Mutating a nanobody against a clostridial CRISPR-associated protein

The starting design was a 115-residue nanobody, modelled against two helical stretches and the adjoining loops of a CRISPR-associated protein from Clostridia. All structures and binding changes described here were computed, and none was measured.

Target: MRQAFLLFSHQLTKSQQDELENKFKVDKIIYLPSDLQSIWSNVPPELPSIKDYLEEIFCWLKEHSKPNDIVLVQGEFGAVFLTANFCIKEGLVPIYSTTRRDVAETILDDETIQTKRNFIHVRFREFEKWD

Starting nanobody: QVQLQESGGGLVQAGGSLRLSCAVSGITFRILIIYWYRQAPGKQRELVAIIFVSGRTLYADSAKGRFTISRDNTKNTVYLQMDNLKPEDTAVYYCNAAYPPPQYWGQGTQVTVSS

Here is the predicted structure of the unmutated complex.
Amino acid sequence: MRQAFLLFSHQLTKSQQDELENKFKVDKIIYLPSDLQSIWSNVPPELPSIKDYLEEIFCWLKEHSKPNDIVLVQGEFGAVFLTANFCIKEGLVPIYSTTRRDVAETILDDETIQTKRNFIHVRFREFEKWD
Amino acid sequence: QVQLQESGGGLVQAGGSLRLSCAVSGITFRILIIYWYRQAPGKQRELVAIIFVSGRTLYADSAKGRFTISRDNTKNTVYLQMDNLKPEDTAVYYCNAAYPPPQYWGQGTQVTVSS
């Protein structure tokens, strides 16, 4: 039985859920409890160090995870880096969503061009070790 | 509508104490993480203290040992007890909650510490 823990600020789409179940053989998908979701989604940029700020998330992962469980790690850049390293050290498999930038242009009534950028999920990818 | 309202600021002599309050309405209080920030004239806003849902606290180095953050879920209020105040603590103090996004800010309360 393989679990996937979502350190993630959105709901999974059906295709993302299918990918976890079929490609990563995940049997159970687990979202963060609301208080931990608040921690993950609101990392203060003023903090010089975030390890203590994220403490409850790391404790929760240790308590509920098993070796080889998946952790989707998507969010604030420093938190992602720290958490991916934590996962590897604990025998967990950190992954992230890759996206393709999709650009839509709209010509307005005054002939100016408005550009919208959408990000479309392509795949989950494992965080890699250099060596 | 979510509202955060700070109170308890004022003028105090160096070495004195103040207790700030942040009253929260329009959202379920007990699930919130509350942050206290401050901003002195001409300076960037800085984090002072955090209180987590569990009651765990985290303090900036400038606040450790002098400030105490606490919460009362029955009154939907967070407190910042500030002891041994110094002139460098003079600032506008803001409370902030960041769940659900977007973030919610109070209007701030002025703290002035005279030498």

Residues are numbered sequentially along each chain, without an antibody scheme. In CDR1, I33 lay against target S38 and I39, while Y35 touched target P44 and Y53 and hydrogen-bonded to the latter. In CDR2, I50, F52 and L58 surrounded target Y53, V53 met target D35, and R56 formed salt bridges with target E55 and E56. Framework Y37 and L47 rested on target E46 and L47, and CDR3 reached target S38 and N42. This design was the first running best.

The first mutant was Q103Y, at a CDR3 glutamine that only grazed target N42. The predicted binding call was a loss. The tyrosine lay against target N42 and hydrogen-bonded to it and to the backbone of target S41, so the added contacts did not explain the result. Q103 stayed.

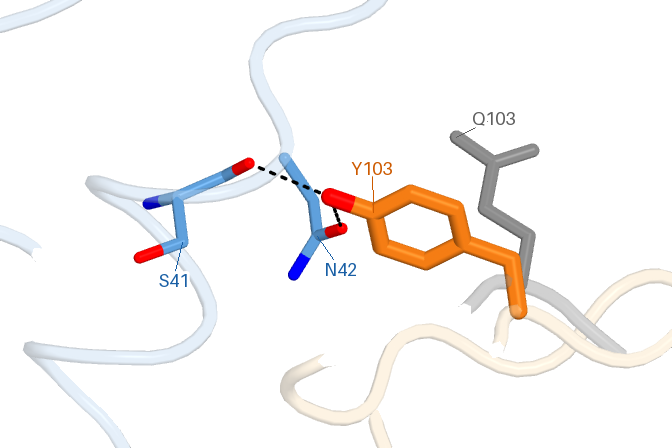
Q103Y is shown with target S41 and N42, with the old side chain gray, the new one orange and target residues blue. In every panel, a dashed line is a polar contact in that particular model; the text goes by what most predictions agree on, which may be fewer bonds.

I31D changed a CDR1 residue that had no lasting contact with the target. Our calculations indicated that it was roughly neutral toward complex formation, and it was not kept. The aspartate found no partner either, suggesting that this position lay outside the interface. Binder Y35 stopped packing against target Y53, at no evident cost.

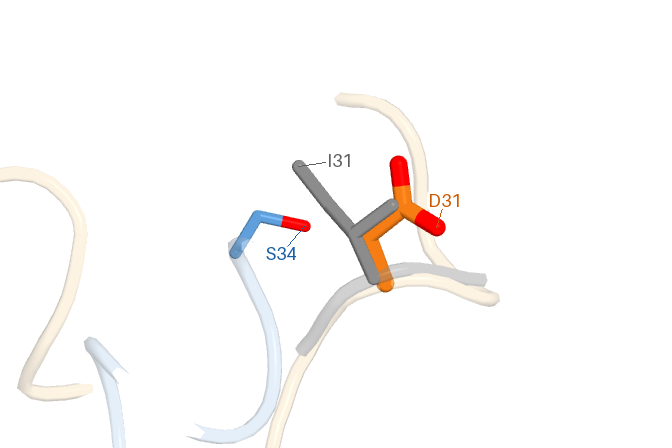
I31D is shown with target S34.

P101N+P102D replaced two CDR3 prolines, neither in steady contact with the target. Relative to the running best, the mutant was predicted to be a better binder, and it took over that role. N101 brushed target S9 and D102 made no stable contact. Elsewhere, binder S54 gained a hydrogen bond to target E56 and binder R56 one to the backbone of target Y53, while binder Y35 lost its packing on that tyrosine. Proline restricts the backbone, so freeing the loop may have let the nanobody settle differently.

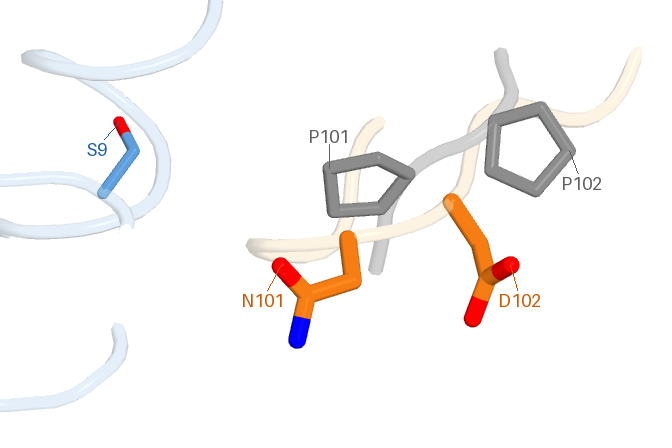
P101N+P102D is shown with target S9.

R56K+L58A altered two CDR2 residues. R56 had a salt bridge to target E56 and hydrogen bonds to the backbone of target D52 and Y53, the same residues that L58 lay against. The thing to know about this pair is that it greatly weakened the predicted interaction, and it was dropped. No reliable pose emerged. Lysine keeps the charge but lacks arginine's broad hydrogen-bonding group, and alanine covers less surface than leucine; either or both could have mattered.

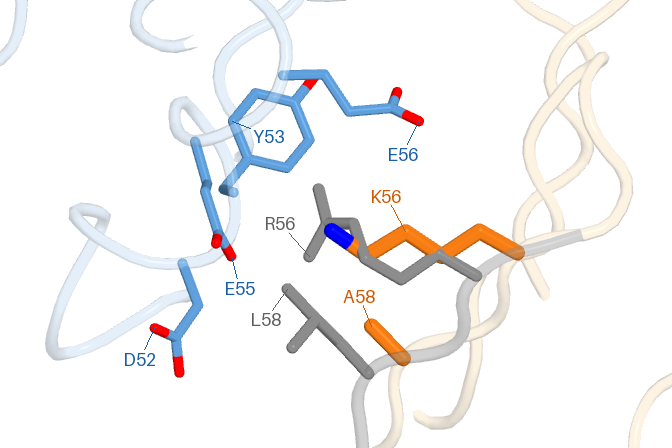
R56K+L58A is shown with target D52, Y53, E55 and E56.

In I33L+Y99K, the CDR1 isoleucine had rested on target S38 and I39, and the CDR3 tyrosine had only skimmed target S38 and N42. The computed outcome for target engagement was an improvement, making this the running best. L33 kept the same partners, and K99 hydrogen-bonded through its backbone to target N42. Leucine may have fitted against target I39 more comfortably, or the loop may have sat better, but the two effects could not be separated.

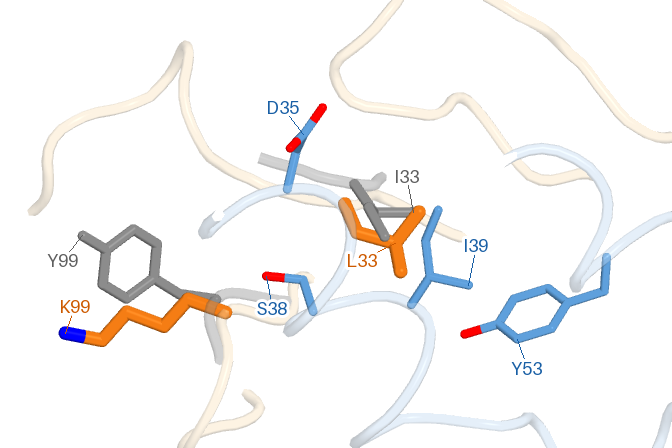
I33L+Y99K is shown with target D35, S38, I39 and Y53.

R56Y+K99P replaced the arginine paired with target E56 and the lysine whose backbone bonded to target N42. The modelled binding call was a loss, so neither mutation was kept. Y56 barely reached target D52 and E56, and P99 only brushed target S38 and N42. Binder A98 gained a backbone hydrogen bond to target S38, and binder P100 met target S34. These gains apparently did not offset the polar contacts given up: tyrosine is uncharged, and proline has no backbone NH to donate.

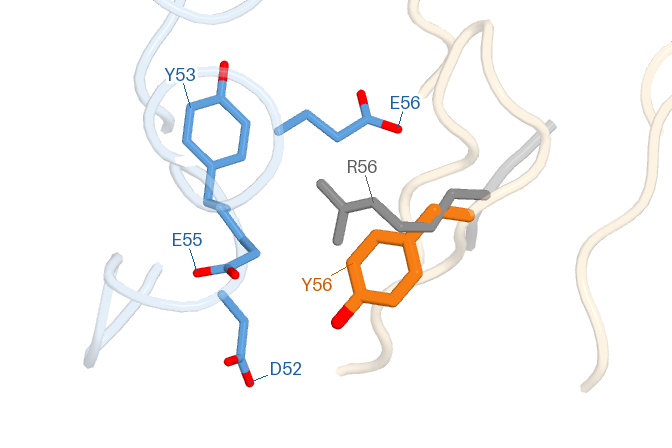
R56Y is shown with target D52, Y53, E55 and E56.

F52S+A98Y changed the CDR2 ring lying on target I39 and Y53, along with the CDR3 alanine against target N42. Our calculations indicated that it strongly disfavored complex formation, and it was discarded. The complex could not be modelled with confidence. Serine probably left a hydrophobic patch uncovered, and tyrosine may have crowded the space that alanine occupied.

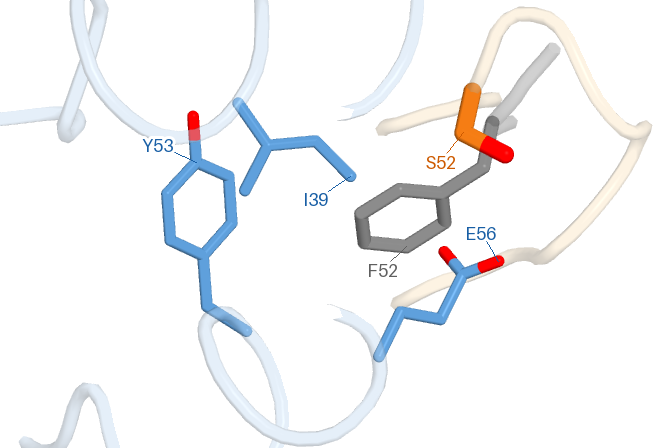
F52S is shown with target I39, Y53 and E56.

P100K removed the remaining CDR3 proline, which touched target Q37 and S38 and made a backbone hydrogen bond to target S41. This single mutation gave a better predicted binder and became the running best. K100 lay along target S34 and Q37, and its backbone bonded to target S38 and N42. Binder N101 gained hydrogen bonds to target S41 and the backbone of target S9, while binder K99 lost its bond to target N42. No new salt bridge appeared, so the benefit probably owed more to backbone freedom and packing than to charge.

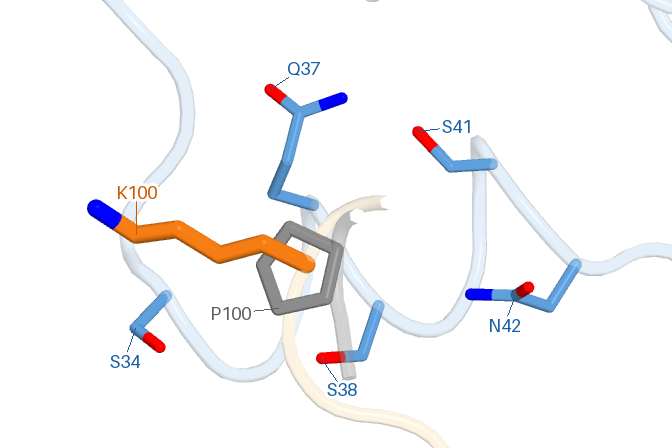
P100K is shown with target S34, Q37, S38, S41 and N42.

F52N+L58K put polar side chains at two positions flanking target Y53, where F52 had also touched target I39 and L58 target D52. The pair sharply weakened the predicted interaction and was not carried forward. There was no trustworthy pose to inspect. Lysine might seem suited to the nearby acidic residues, but any attraction was probably outweighed by the loss of nonpolar cover around target Y53.

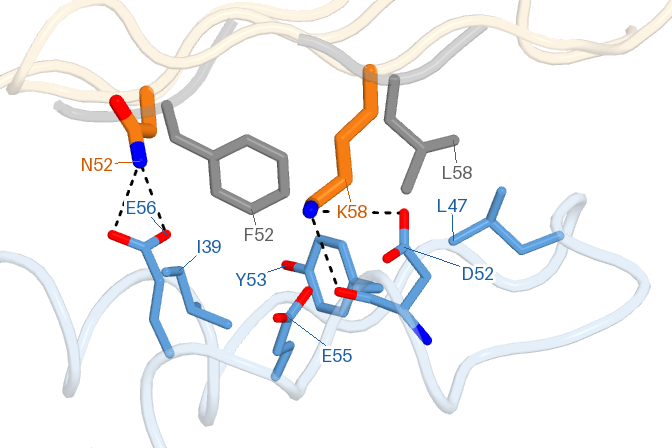
F52N+L58K is shown with target I39, L47, D52, Y53, E55 and E56.

L33V+L58V shortened two leucines, the first against target S38 and I39 and the second against target D52 and Y53. The computed outcome for engagement was a large loss, and both leucines stayed. V33 only grazed target D35, S38 and I39. V58 kept target D52 but lost target Y53, and binder F52 picked up contact with target E56. Valine is also hydrophobic, so reach or shape was the likely problem at one or both sites.

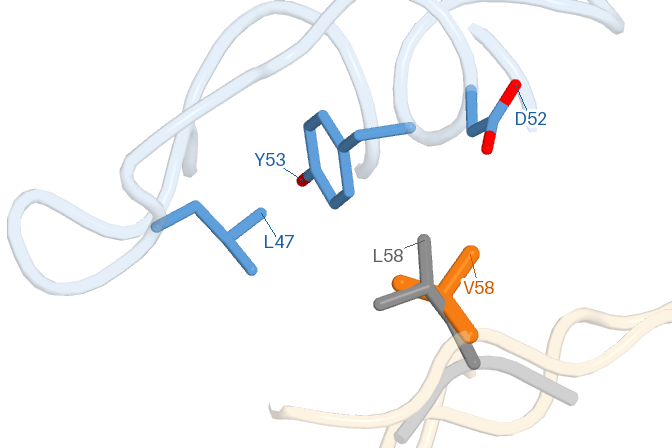
L58V is shown with target L47, D52 and Y53.

L58E+N101Q changed the leucine on target D52 and Y53 and the asparagine bonded to target S9 and S41. The predicted binding call was a loss, leaving the running best unchanged. E58 touched target D52 and hydrogen-bonded to the backbone of target Y53. Q101 lay against target S9 and kept the bond to its backbone, but lost target S41. Placing a negative charge beside target D52 was a plausible cost, although this mutant did not isolate it.

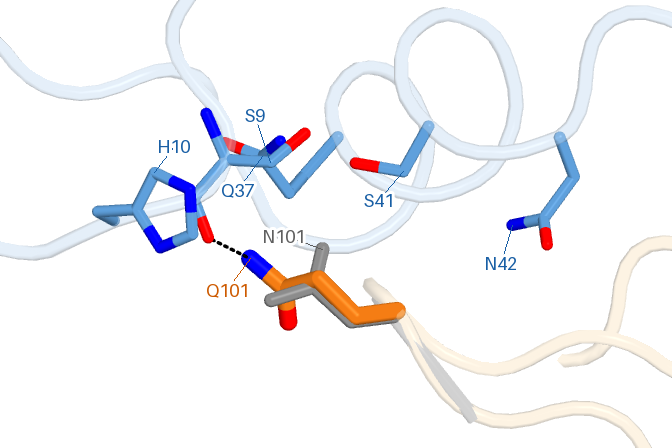
N101Q is shown with target S9, H10, Q37, S41 and N42.

F52A, made on its own, removed the ring that covered target I39 and Y53. Our calculations indicated that it disfavored complex formation, so F52 stayed. The alanine only just reached target E56, and binder R56 now rested on that glutamate without a salt bridge. The ring thus appeared both to bury nonpolar surface and to help position its neighbor, consistent with the losses in both earlier mutants that replaced it.

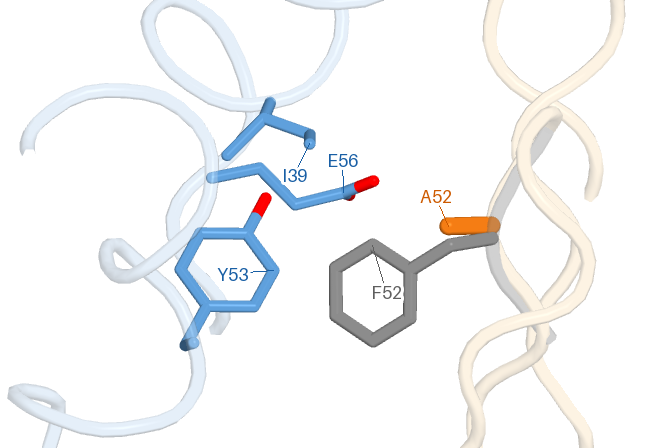
F52A is shown with target I39, Y53 and E56.

Y35F+K99Y removed a CDR1 hydroxyl and restored the original CDR3 tyrosine. Y35 had lain on target P44 and hydrogen-bonded to target Y53 and the backbone of target N42, while K99 had only brushed target S38. The mutant was predicted to be a better binder and became the running best. F35 kept just the contact with target P44, and Y99 settled against target S34. A buried hydroxyl must shed its water, so the hydrogen bonds of Y35 may have been worth little, but the new packing at 99 could also have supplied the gain.

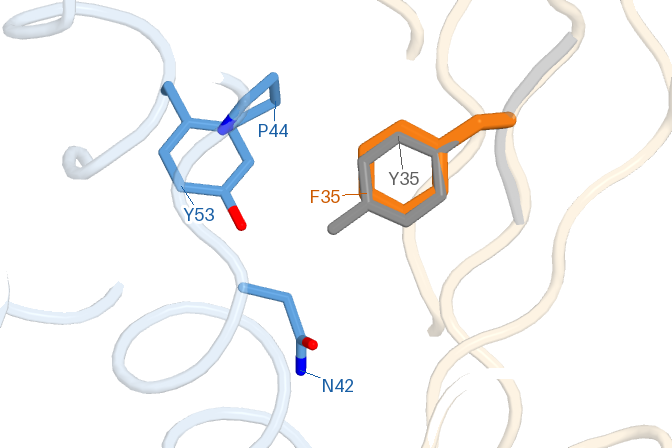
Y35F is shown with target N42, P44 and Y53.

S54H replaced the CDR2 serine that hydrogen-bonded to target E56. It left the predicted interaction essentially alone and was not adopted. The histidine bonded to target D35 instead, apparently an even trade of one acidic partner for another.

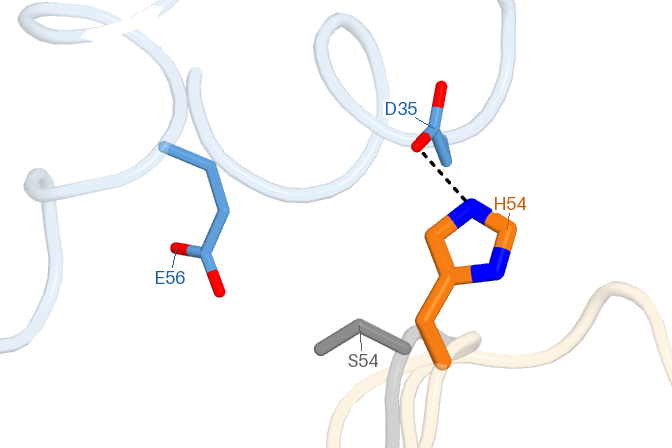
S54H is shown with target D35 and E56.

F35I+L58S changed the ring on target P44 and the leucine on target D52 and Y53. The computed outcome for engagement was little change, and the running best stood. I35 scarcely touched target P44, though binder L47 now lay against it. S58 hydrogen-bonded to target D52, binder R56 gained a salt bridge to that aspartate, and binder I50 lost contact with target Y53. The new contacts may have balanced the lost packing, so leucine at 58 did not seem indispensable.

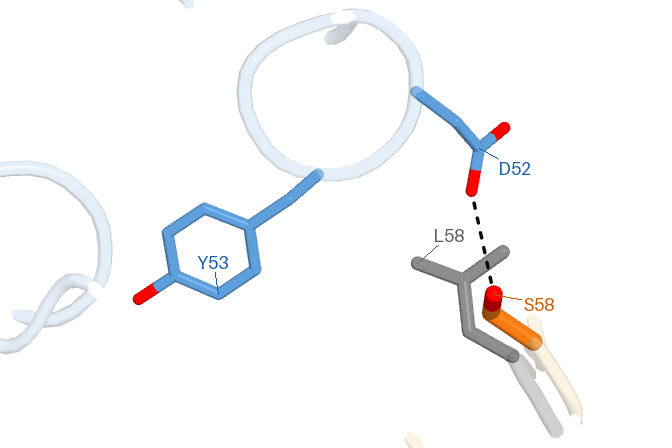
L58S is shown with target D52 and Y53.

S54N+Y99Q replaced the serine bonded to target E56 and the tyrosine resting on target S34. The modelled binding call was no real change, so neither was kept. N54 preserved the hydrogen bond, while Q99 only skimmed target S34 and S38. Position 54 seemed to accept various hydrogen-bond donors, and the ring at 99 probably contributed little.

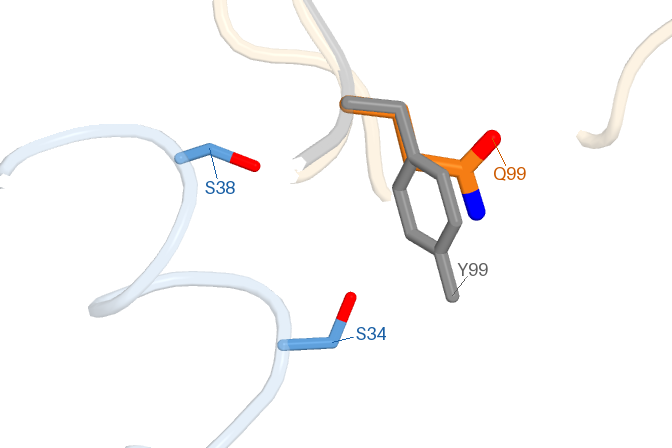
Y99Q is shown with target S34 and S38.

R56H+D102F changed the arginine that paired with target E55 and E56 and bonded to the backbone of target D52, plus an aspartate that barely met target N42. Our calculations indicated that it was about neutral toward complex formation, and it was not adopted. H56 hydrogen-bonded to target E56, and F102 still only grazed target N42. A well-placed hydrogen bond may have stood in for the salt bridges, though phenylalanine could have masked a cost.

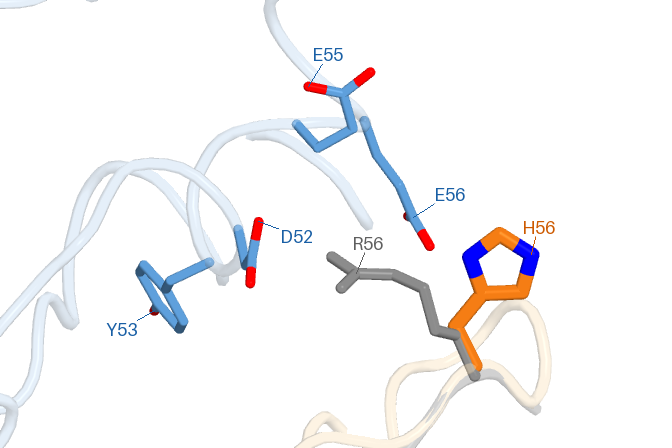
R56H is shown with target D52, Y53, E55 and E56.

N101H replaced the asparagine bonded to target S41 and the backbone of target S9. Relative to the running best, it was predicted to be an equivalent binder, and N101 stayed. The histidine lost those hydrogen bonds but lay against target S9, suggesting that packing could substitute for them.

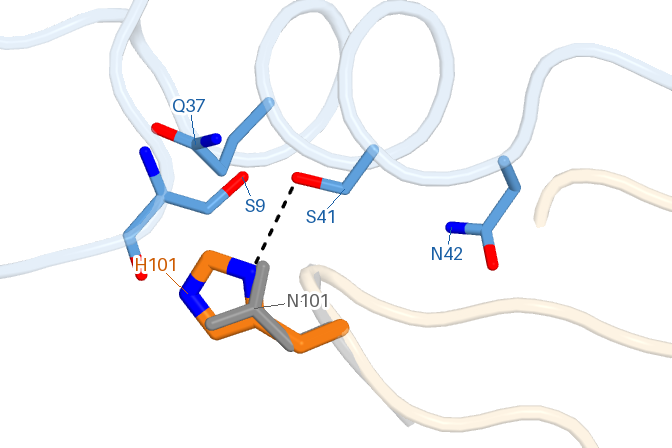
N101H is shown with target S9, Q37, S41 and N42.

The best design overall was the running best established by Y35F+K99Y. It differed from the start by I33L+Y35F+P100K+P101N+P102D, with position 99 back at tyrosine. It had a confidently modelled interface and was predicted to bind far better than the starting design.

Final nanobody: QVQLQESGGGLVQAGGSLRLSCAVSGITFRILLIFWYRQAPGKQRELVAIIFVSGRTLYADSAKGRFTISRDNTKNTVYLQMDNLKPEDTAVYYCNAAYKNDQYWGQGTQVTVSS

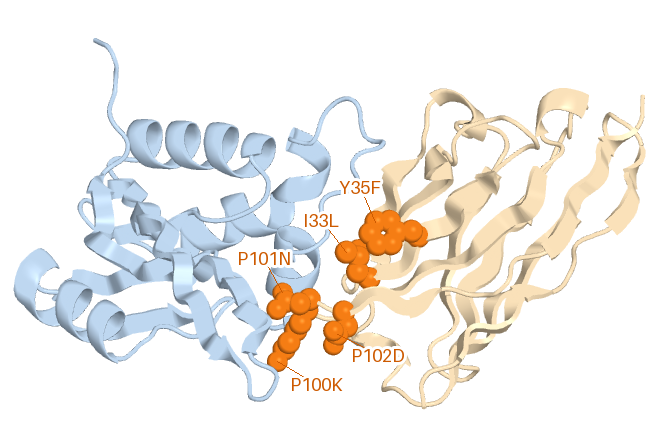
The final complex is shown with the target pale blue, the binder pale orange and the side chains that differ from the start as orange spheres.

Taken together, the predictions favored a binder that covered target I39, P44 and Y53 with nonpolar side chains. That meant a large ring at binder position 52, supported by L33, F35, I50 and L58. Target D52, E55 and E56 suited hydrogen-bond donors, with arginine at binder position 56, histidine a possible substitute, and serine, asparagine or histidine at 54. Along target S34 to N42, the predictions favored a CDR3 free to form backbone hydrogen bonds, with lysine at 100, asparagine or histidine at 101 and glutamine at 103.

The clearest things to avoid were a small side chain at binder position 52, proline at 100 and tyrosine at 103. Evidence from paired mutations also argued, less firmly, against valine at 33, lysine or tyrosine at 56, alanine, valine or a charged residue at 58, tyrosine at 98, proline at 99 and keeping both prolines at 101 and 102.